The target is ribosomal protein L7/L12 from Pseudomonas. Its binding site spans two helices and their neighbouring loops, combining hydrophobic and charged side chains.

Target sequence: MHSDNPNYASENNLYAVWLDSVGPDLIAVIAAVRELTGLPFGDAKALVESAPVAIATEISKDTADWAKARLEQARAQASVRPS

Starting binder, a two-helix miniprotein of 66 residues: SIEEVKRSIRTLEEFYEELKEAYEKIKKTGSNSKAIKDVLKTIKEEMKEIKRYLRYYRAKLKAALA

Modelled complex:
Amino acid sequence: MHSDNPNYASENNLYAVWLDSVGPDLIAVIAAVRELTGLPFGDAKALVESAPVAIATEISKDTADWAKARLEQARAQASVRPS
Amino acid sequence: SIEEVKRSIRTLEEFYEELKEAYEKIKKTGSNSKAIKDVLKTIKEEMKEIKRYLRYYRAKLKAALA
């Protein structure tokens, strides 16, 4: 059902995706984080190794949900949080 | 597991080839600007780090198959 009530257009980018735990497959998680962030390999590795850490902030709920699913495909634990 | 190690090796090899292609493409521009030199240096450092991981995972695979 489509709605014409534009109450929260400015709140679309109020979420973050967090890497809560790397899990058993470090290289797969680095690959996922690199895809999500655009960071070079070394920076993505450093970020992953600092978990629990925010991977992306100020993103839409839909983008955060997609990013969480992508991290879970790499066998990481991830969550969507308010930014 | 052996399959996870093989997957890691394959993923690392893909990262390495991607960087090597980027390195060669940028080098072909022929520019000697500081910005270009810094990017090339960063790419080489990343390739070196990946080679360290490849050495580790290849050794791990060899040990697992022995």
């Amino acid at each position: 059902m489509h709605s014409d009530n534009p109450n929260y257009a400015s709140e679309n980018n109020l979420y973050a995706v967090w890497l809560d735990s790397v899990g058993p497959d470090l290289i797969a998680v680095i690959a996922a984080v690199r895809e999500l962030t655009g960071l070079p390999f070394g920076d993505a590795k450093a970020l992953v190794e600092s978990a629990p850490v925010a991977i992306a902030t100020e993103i839409s709920k839909d983008t955060a949900d997609w990013a969480k699913a992508r991290l879970e495909q790499a066998r990481a634990q991830a969550s969507v949080r308010p930014s | 597991s052996i399959e996870e190690v093989k997957r890691s090796i394959r993923t690392l090899e893909e990262f390495y080839e991607e960087l090597k292609e980027a390195y060669e493409k940028i080098k072909k521009t022929g520019s000697n600007s500081k910005a270009i030199k810094d990017v090339l240096k960063t790419i080489k450092e990343e390739m070196k780090e990946i080679k360290r991981y490849l050495r580790y995972y290849r050794a791990k695979l060899k040990a697992a198959l022995a």

The binder packs mainly against target Ile27 and Phe41, and forms salt bridges with target Asp25, Arg34, Lys45 and Arg75. All structures and binding effects here are computed predictions, not measurements. Each round makes substitutions in the template, the best binder so far.

## Round 1: Positions 46 and 53

Consider Glu46→Met with Tyr53→Gln: predicted affinity falls below the template's. Glu46 originally touches target Pro40, while Tyr53 packs against target Ile27, Phe41 and Lys45, hydrogen-bonding to the last. The variant has no reliable pose. Losing the ring may cost packing, but either substitution could be responsible.

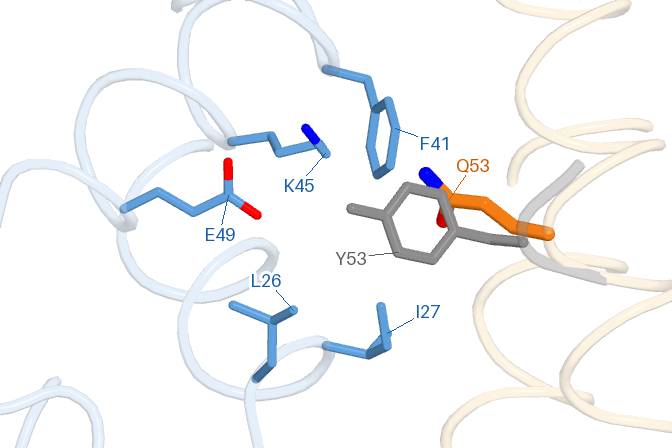
Tyr53→Gln overlaid on the template's pose, old side chain gray and new orange, with target Leu26, Ile27, Phe41 and Lys45 blue. The close-ups each come from a single predicted structure, whose polar contacts are dashed; only those that persist from model to model count as bonds in the text.

## Round 2: Position 12

Given Leu12→Phe, the binder is predicted to bind worse. Leucine contacts both target Ile27 and Phe41, and the variant cannot be placed confidently. A rigid ring may be too bulky here.

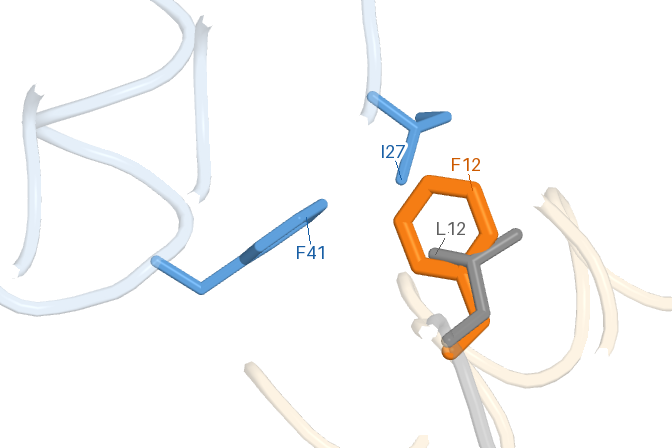
Leu12→Phe overlaid on the template's pose, beside target Ile27 and Phe41.

## Round 3: Positions 11 and 50

In the Thr11→Tyr, Ile50→Leu variant, the predicted hold is weaker. Thr11 rests on target Ile27 and Ile50 on target Phe41; with both replaced, the pose is uncertain. Added bulk or altered branching could be the cause.

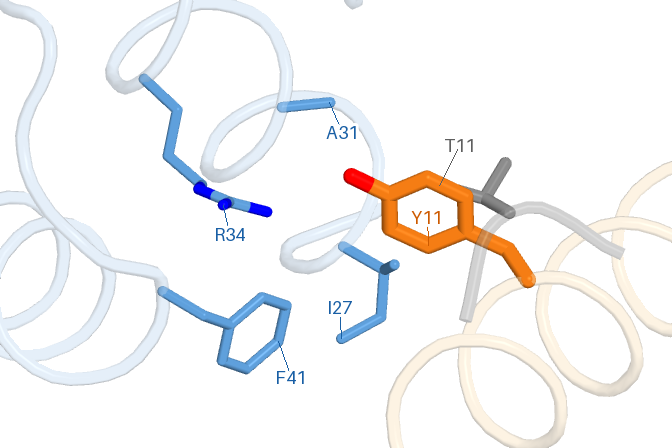
Thr11→Tyr with target Ile27, Ala31, Arg34 and Phe41.

## Round 4: Position 4

Glu4→Thr is predicted to make the binder bind better. A salt bridge to target Arg75 gives way to packing against target Asp25, which may prefer a small, neutral neighbour to another acid. This becomes the template.

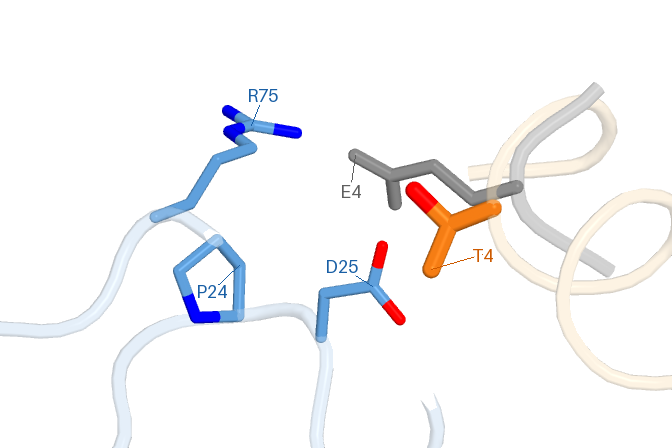
Glu4→Thr with target Pro24, Asp25 and Arg75.

## Round 5: Positions 8 and 50

Consider Ser8→Leu with Ile50→Val: computed affinity drops sharply. The original residues touch target Ile27 and Phe41 respectively, and the variant finds no dependable pose. Leucine may crowd the first contact, or valine fall short of the second.

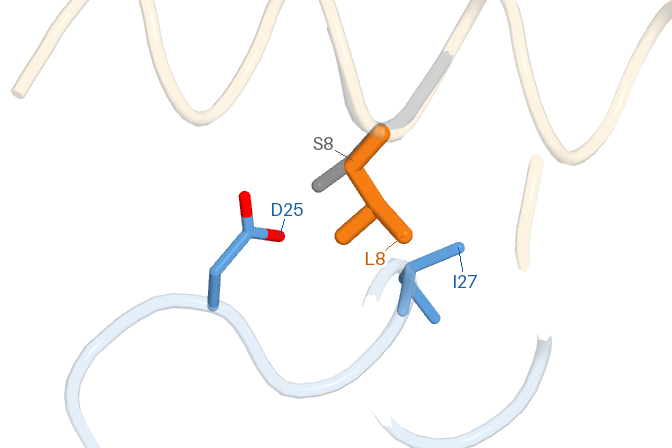
Ser8→Leu overlaid on the template's pose, near target Asp25 and Ile27.

## Round 6: Positions 21 and 46

With Glu21→Asp and Glu46→Asp, the binder is expected to bind far better. Position 21 has no lasting target contact in either form. Where Glu46 touches target Pro40, Asp46 hydrogen-bonds to the backbone of target Phe41 and Gly42 and packs against Phe41. These residues begin a helix, where free backbone NH groups welcome a carboxylate.

Binder Thr42, Glu49 and Tyr53 also gain packing against target Pro40, Lys45 and Leu26 respectively. Asp46 is the likelier contributor, though this round does not isolate it. Both substitutions enter the template.

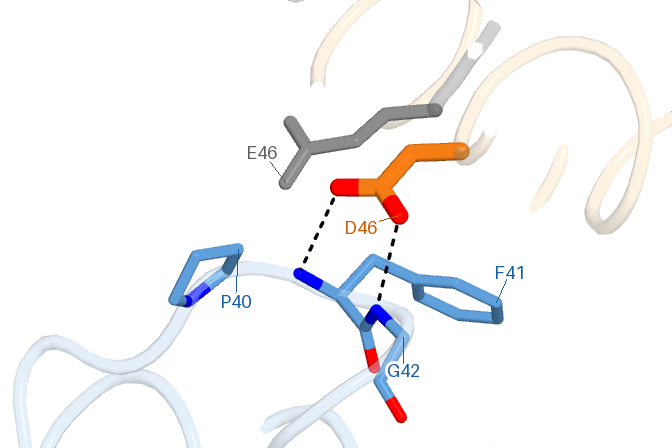
Glu46→Asp with target Pro40, Phe41 and Gly42.

## Round 7: Positions 15 and 46

In the Phe15→Tyr, Asp46→Asn variant, the modelled hold is far weaker. Tyr15 keeps the contacts with target Ala31 and Phe41 and adds Arg34. Asn46 retains only the bond to target Gly42, and binder Thr4 and Thr42 lose their packing. A neutral amide may suit the helix end less well, though tyrosine could share the blame.

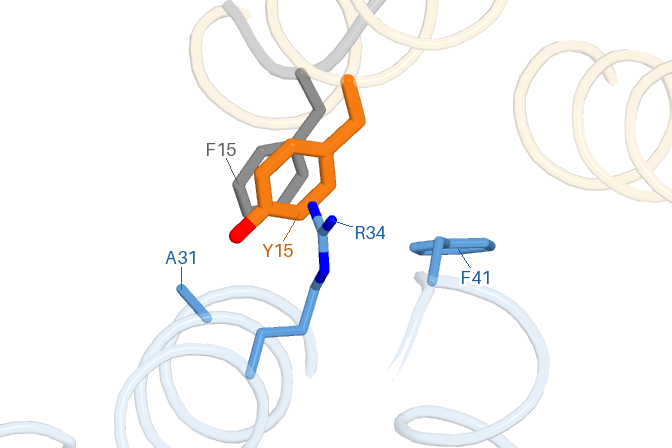
Phe15→Tyr with target Ala31, Arg34 and Phe41.

## Round 8: Positions 46 and 50

Asp46→Glu with Ile50→Met makes predicted binding much worse. Both original residues contact target Phe41, and no trustworthy pose emerges without them. Glutamate keeps the charge, but its extra carbon may misplace the carboxylate; methionine's effect cannot be separated.

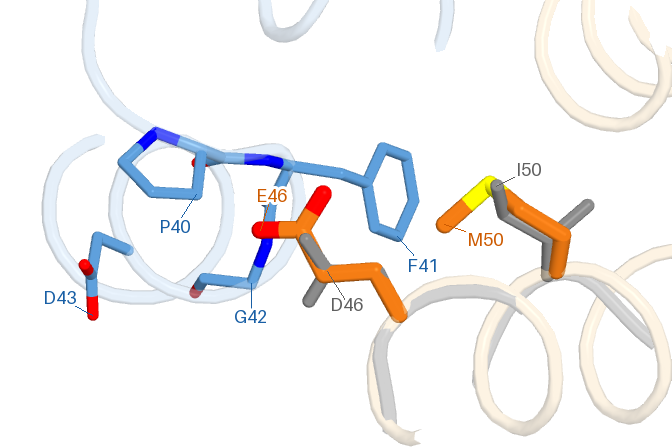
Asp46→Glu and Ile50→Met overlaid on the template's pose, with target Pro40, Phe41, Gly42 and Asp43.

## Round 9: Positions 39 and 53

Consider Val39→Thr with Tyr53→Leu: predicted affinity rises. Neither residue at 39 steadily touches the target. Leu53 keeps target Phe41 and Lys45, giving up tyrosine's contacts with target Leu26 and Ile27 and its hydrogen bond to target Glu49.

Elsewhere, binder Thr4 gains a hydrogen bond to target Arg75, binder Arg52 nears the like-charged target Lys45, and binder Glu49 leaves target Phe41. These mixed changes do not clearly explain the gain. Both substitutions are carried forward.

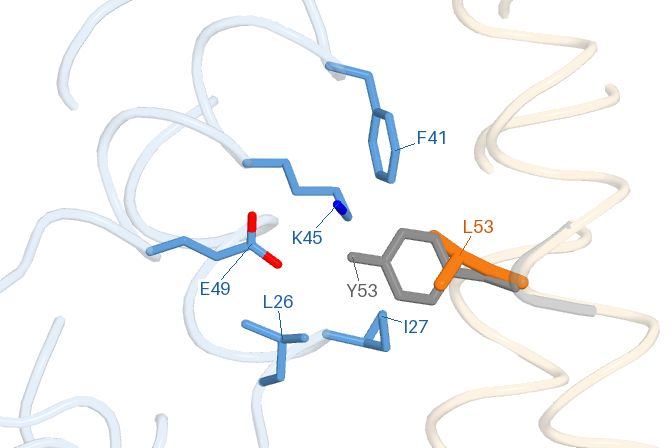
Tyr53→Leu with target Leu26, Ile27, Phe41, Lys45 and Glu49.

## Round 10: Position 50

Given Ile50→Asn, the binder is predicted to bind far worse. Isoleucine packs against target Phe41, whereas asparagine only grazes it. Binder Glu49 regains contact with that residue, and binder Thr4 loses its hydrogen bond. A polar amide is probably poor cover for an aromatic ring.

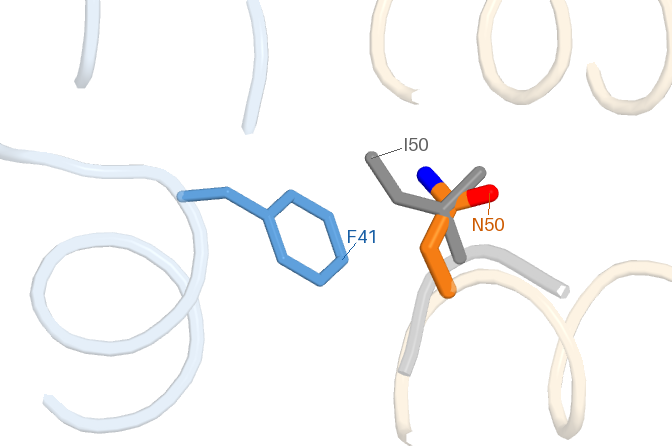
Ile50→Asn beside target Phe41.

## Round 11: Position 8

In the Ser8→Ala variant, the computed hold is about the same. Both small side chains pack against target Ile27, suggesting that the hydroxyl is dispensable. The template keeps serine.

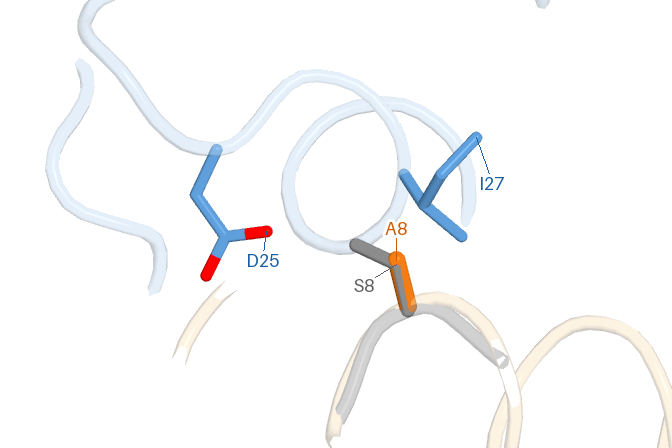
Ser8→Ala with target Asp25 and Ile27.

## Round 12: Positions 50 and 57

Ile50→Leu with Tyr57→Glu makes modelled binding far worse. Leu50 still meets target Phe41, but Glu57 loses tyrosine's contact with target Ile27. Binder Thr4 loses its contacts, and binder Leu12 leaves target Phe41. Trading a ring for a charge plausibly hurts, although Leu50 also features in round 3's setback.

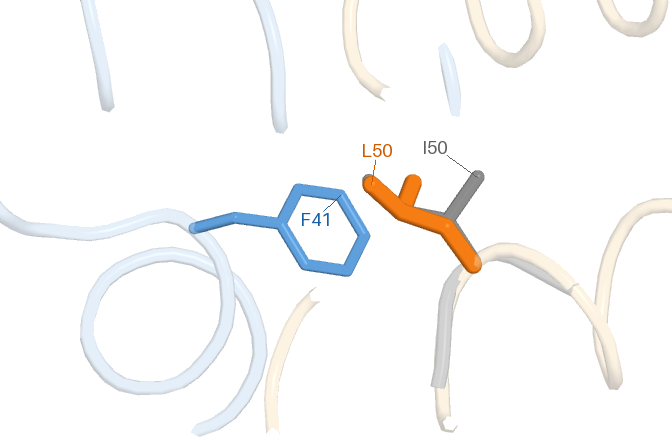
Ile50→Leu beside target Phe41.

## Round 13: Position 8

Consider Ser8→Val: predicted affinity falls steeply. Serine sits against target Ile27, while the valine variant has no convincing placement. With alanine tolerated and the leucine-containing variant faring badly, space here seems tight.

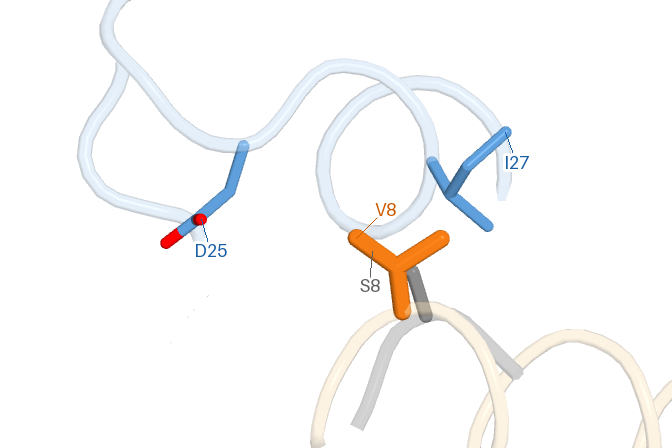
Ser8→Val with target Asp25 and Ile27.

## Round 14: Position 46

With Asp46→Leu, the binder is expected to bind far worse. The pose is uncertain, and leucine's side chain cannot replace aspartate's hydrogen bonds to target Phe41 and Gly42. This lone substitution supports the inference that those bonds matter.

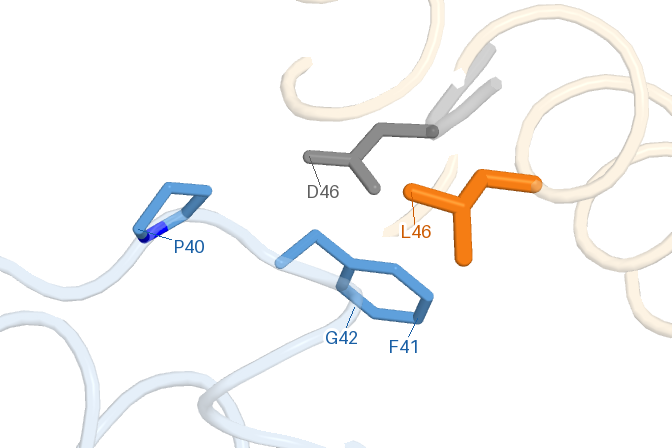
Asp46→Leu with target Pro40, Phe41 and Gly42.

## Round 15: Positions 11 and 15

In the Thr11→Asn, Phe15→Tyr variant, the predicted hold is weaker. Unlike threonine, Asn11 scarcely reaches target Ile27. Tyr15 keeps target Arg34 and Phe41 but loses Ala31, and binder Glu18 loses its salt bridge to target Arg34. Either substitution may be too polar for this patch.

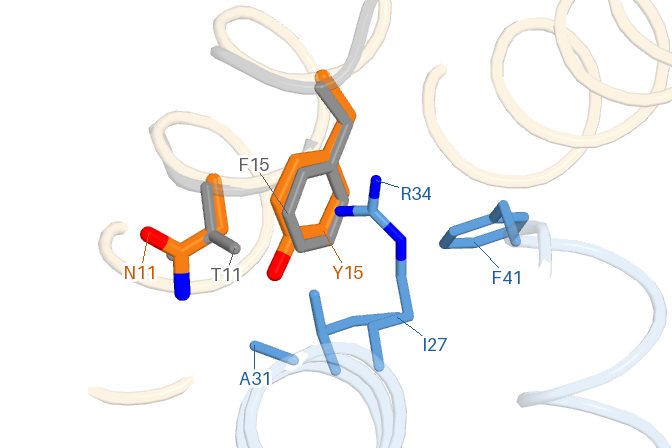
Phe15→Tyr and Thr11→Asn with target Ile27, Ala31, Arg34 and Phe41.

## Round 16: Positions 43 and 64

Ile43→Lys with Ala64→Leu leaves predicted binding essentially unchanged. Neither position has a persistent target contact before or after, which probably explains the tolerance. The template stays as it is.

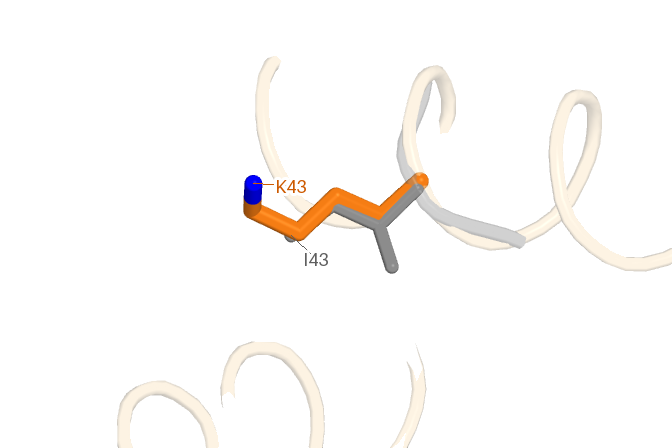
Ile43→Lys, with no target residue near enough to draw.

## Round 17: Positions 46 and 57

Consider Asp46→Glu with Tyr57→Trp: computed affinity is greatly lowered, and no reliable pose is found. Glutamate may overshoot the target backbone at Phe41 and Gly42 that aspartate bonds to, consistent with round 8. Tryptophan could also be too large for tyrosine's place on target Ile27.

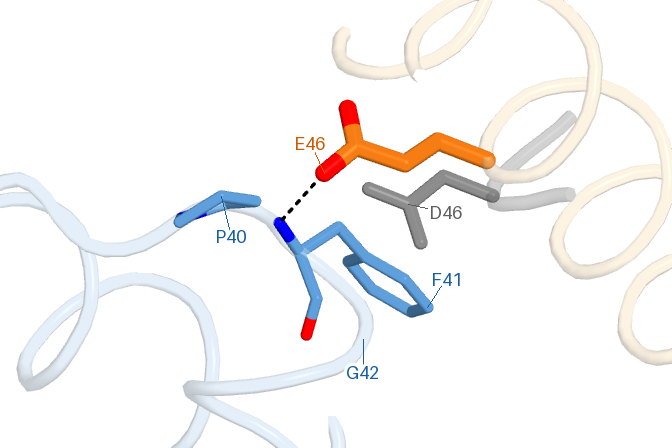
Asp46→Glu with target Pro40, Phe41 and Gly42.

## What the predictions favor

The best design is the round 9 template, predicted to bind far better than the start and with a confidently modelled interface. It carries Glu4→Thr, Glu21→Asp, Val39→Thr, Glu46→Asp and Tyr53→Leu.

Final binder: SIETVKRSIRTLEEFYEELKDAYEKIKKTGSNSKAIKDTLKTIKEDMKEIKRLLRYYRAKLKAALA

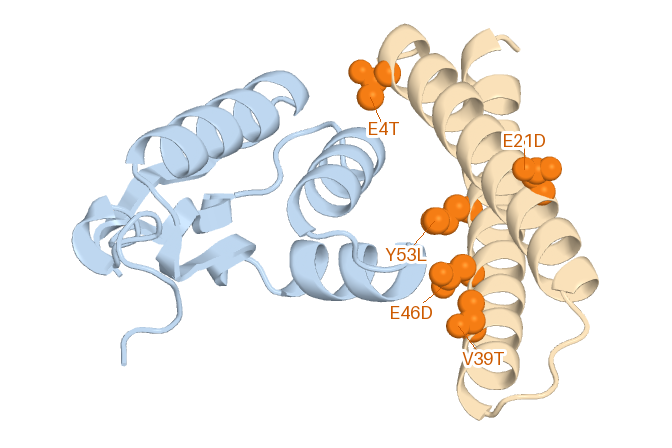
The final complex, with the target pale blue, the binder pale orange and side chains changed from the start as orange spheres.

The predictions favor aspartate at binder position 46, bonding to the backbone of target Phe41 and Gly42. They also favor hydrophobic cover for target Phe41, supplied by binder Leu12, Phe15, Ile50 and Leu53. Target Ile27 is met by binder Thr11, Leu12, Tyr57 and a small serine or alanine at position 8.

At the edge, threonine is preferred to glutamate at binder position 4. Binder Arg7, Glu18 and Glu49 pair with target Asp25, Arg34 and Lys45, though no round tests those bridges directly.

The clearest things to avoid in the binder, each predicted from a single substitution, are valine at 8, phenylalanine at 12, leucine at 46 and asparagine at 50. Paired substitutions also caution, less firmly, against glutamate or asparagine at 46, tyrosine at 15, and replacing Thr11, Ile50 or Tyr57.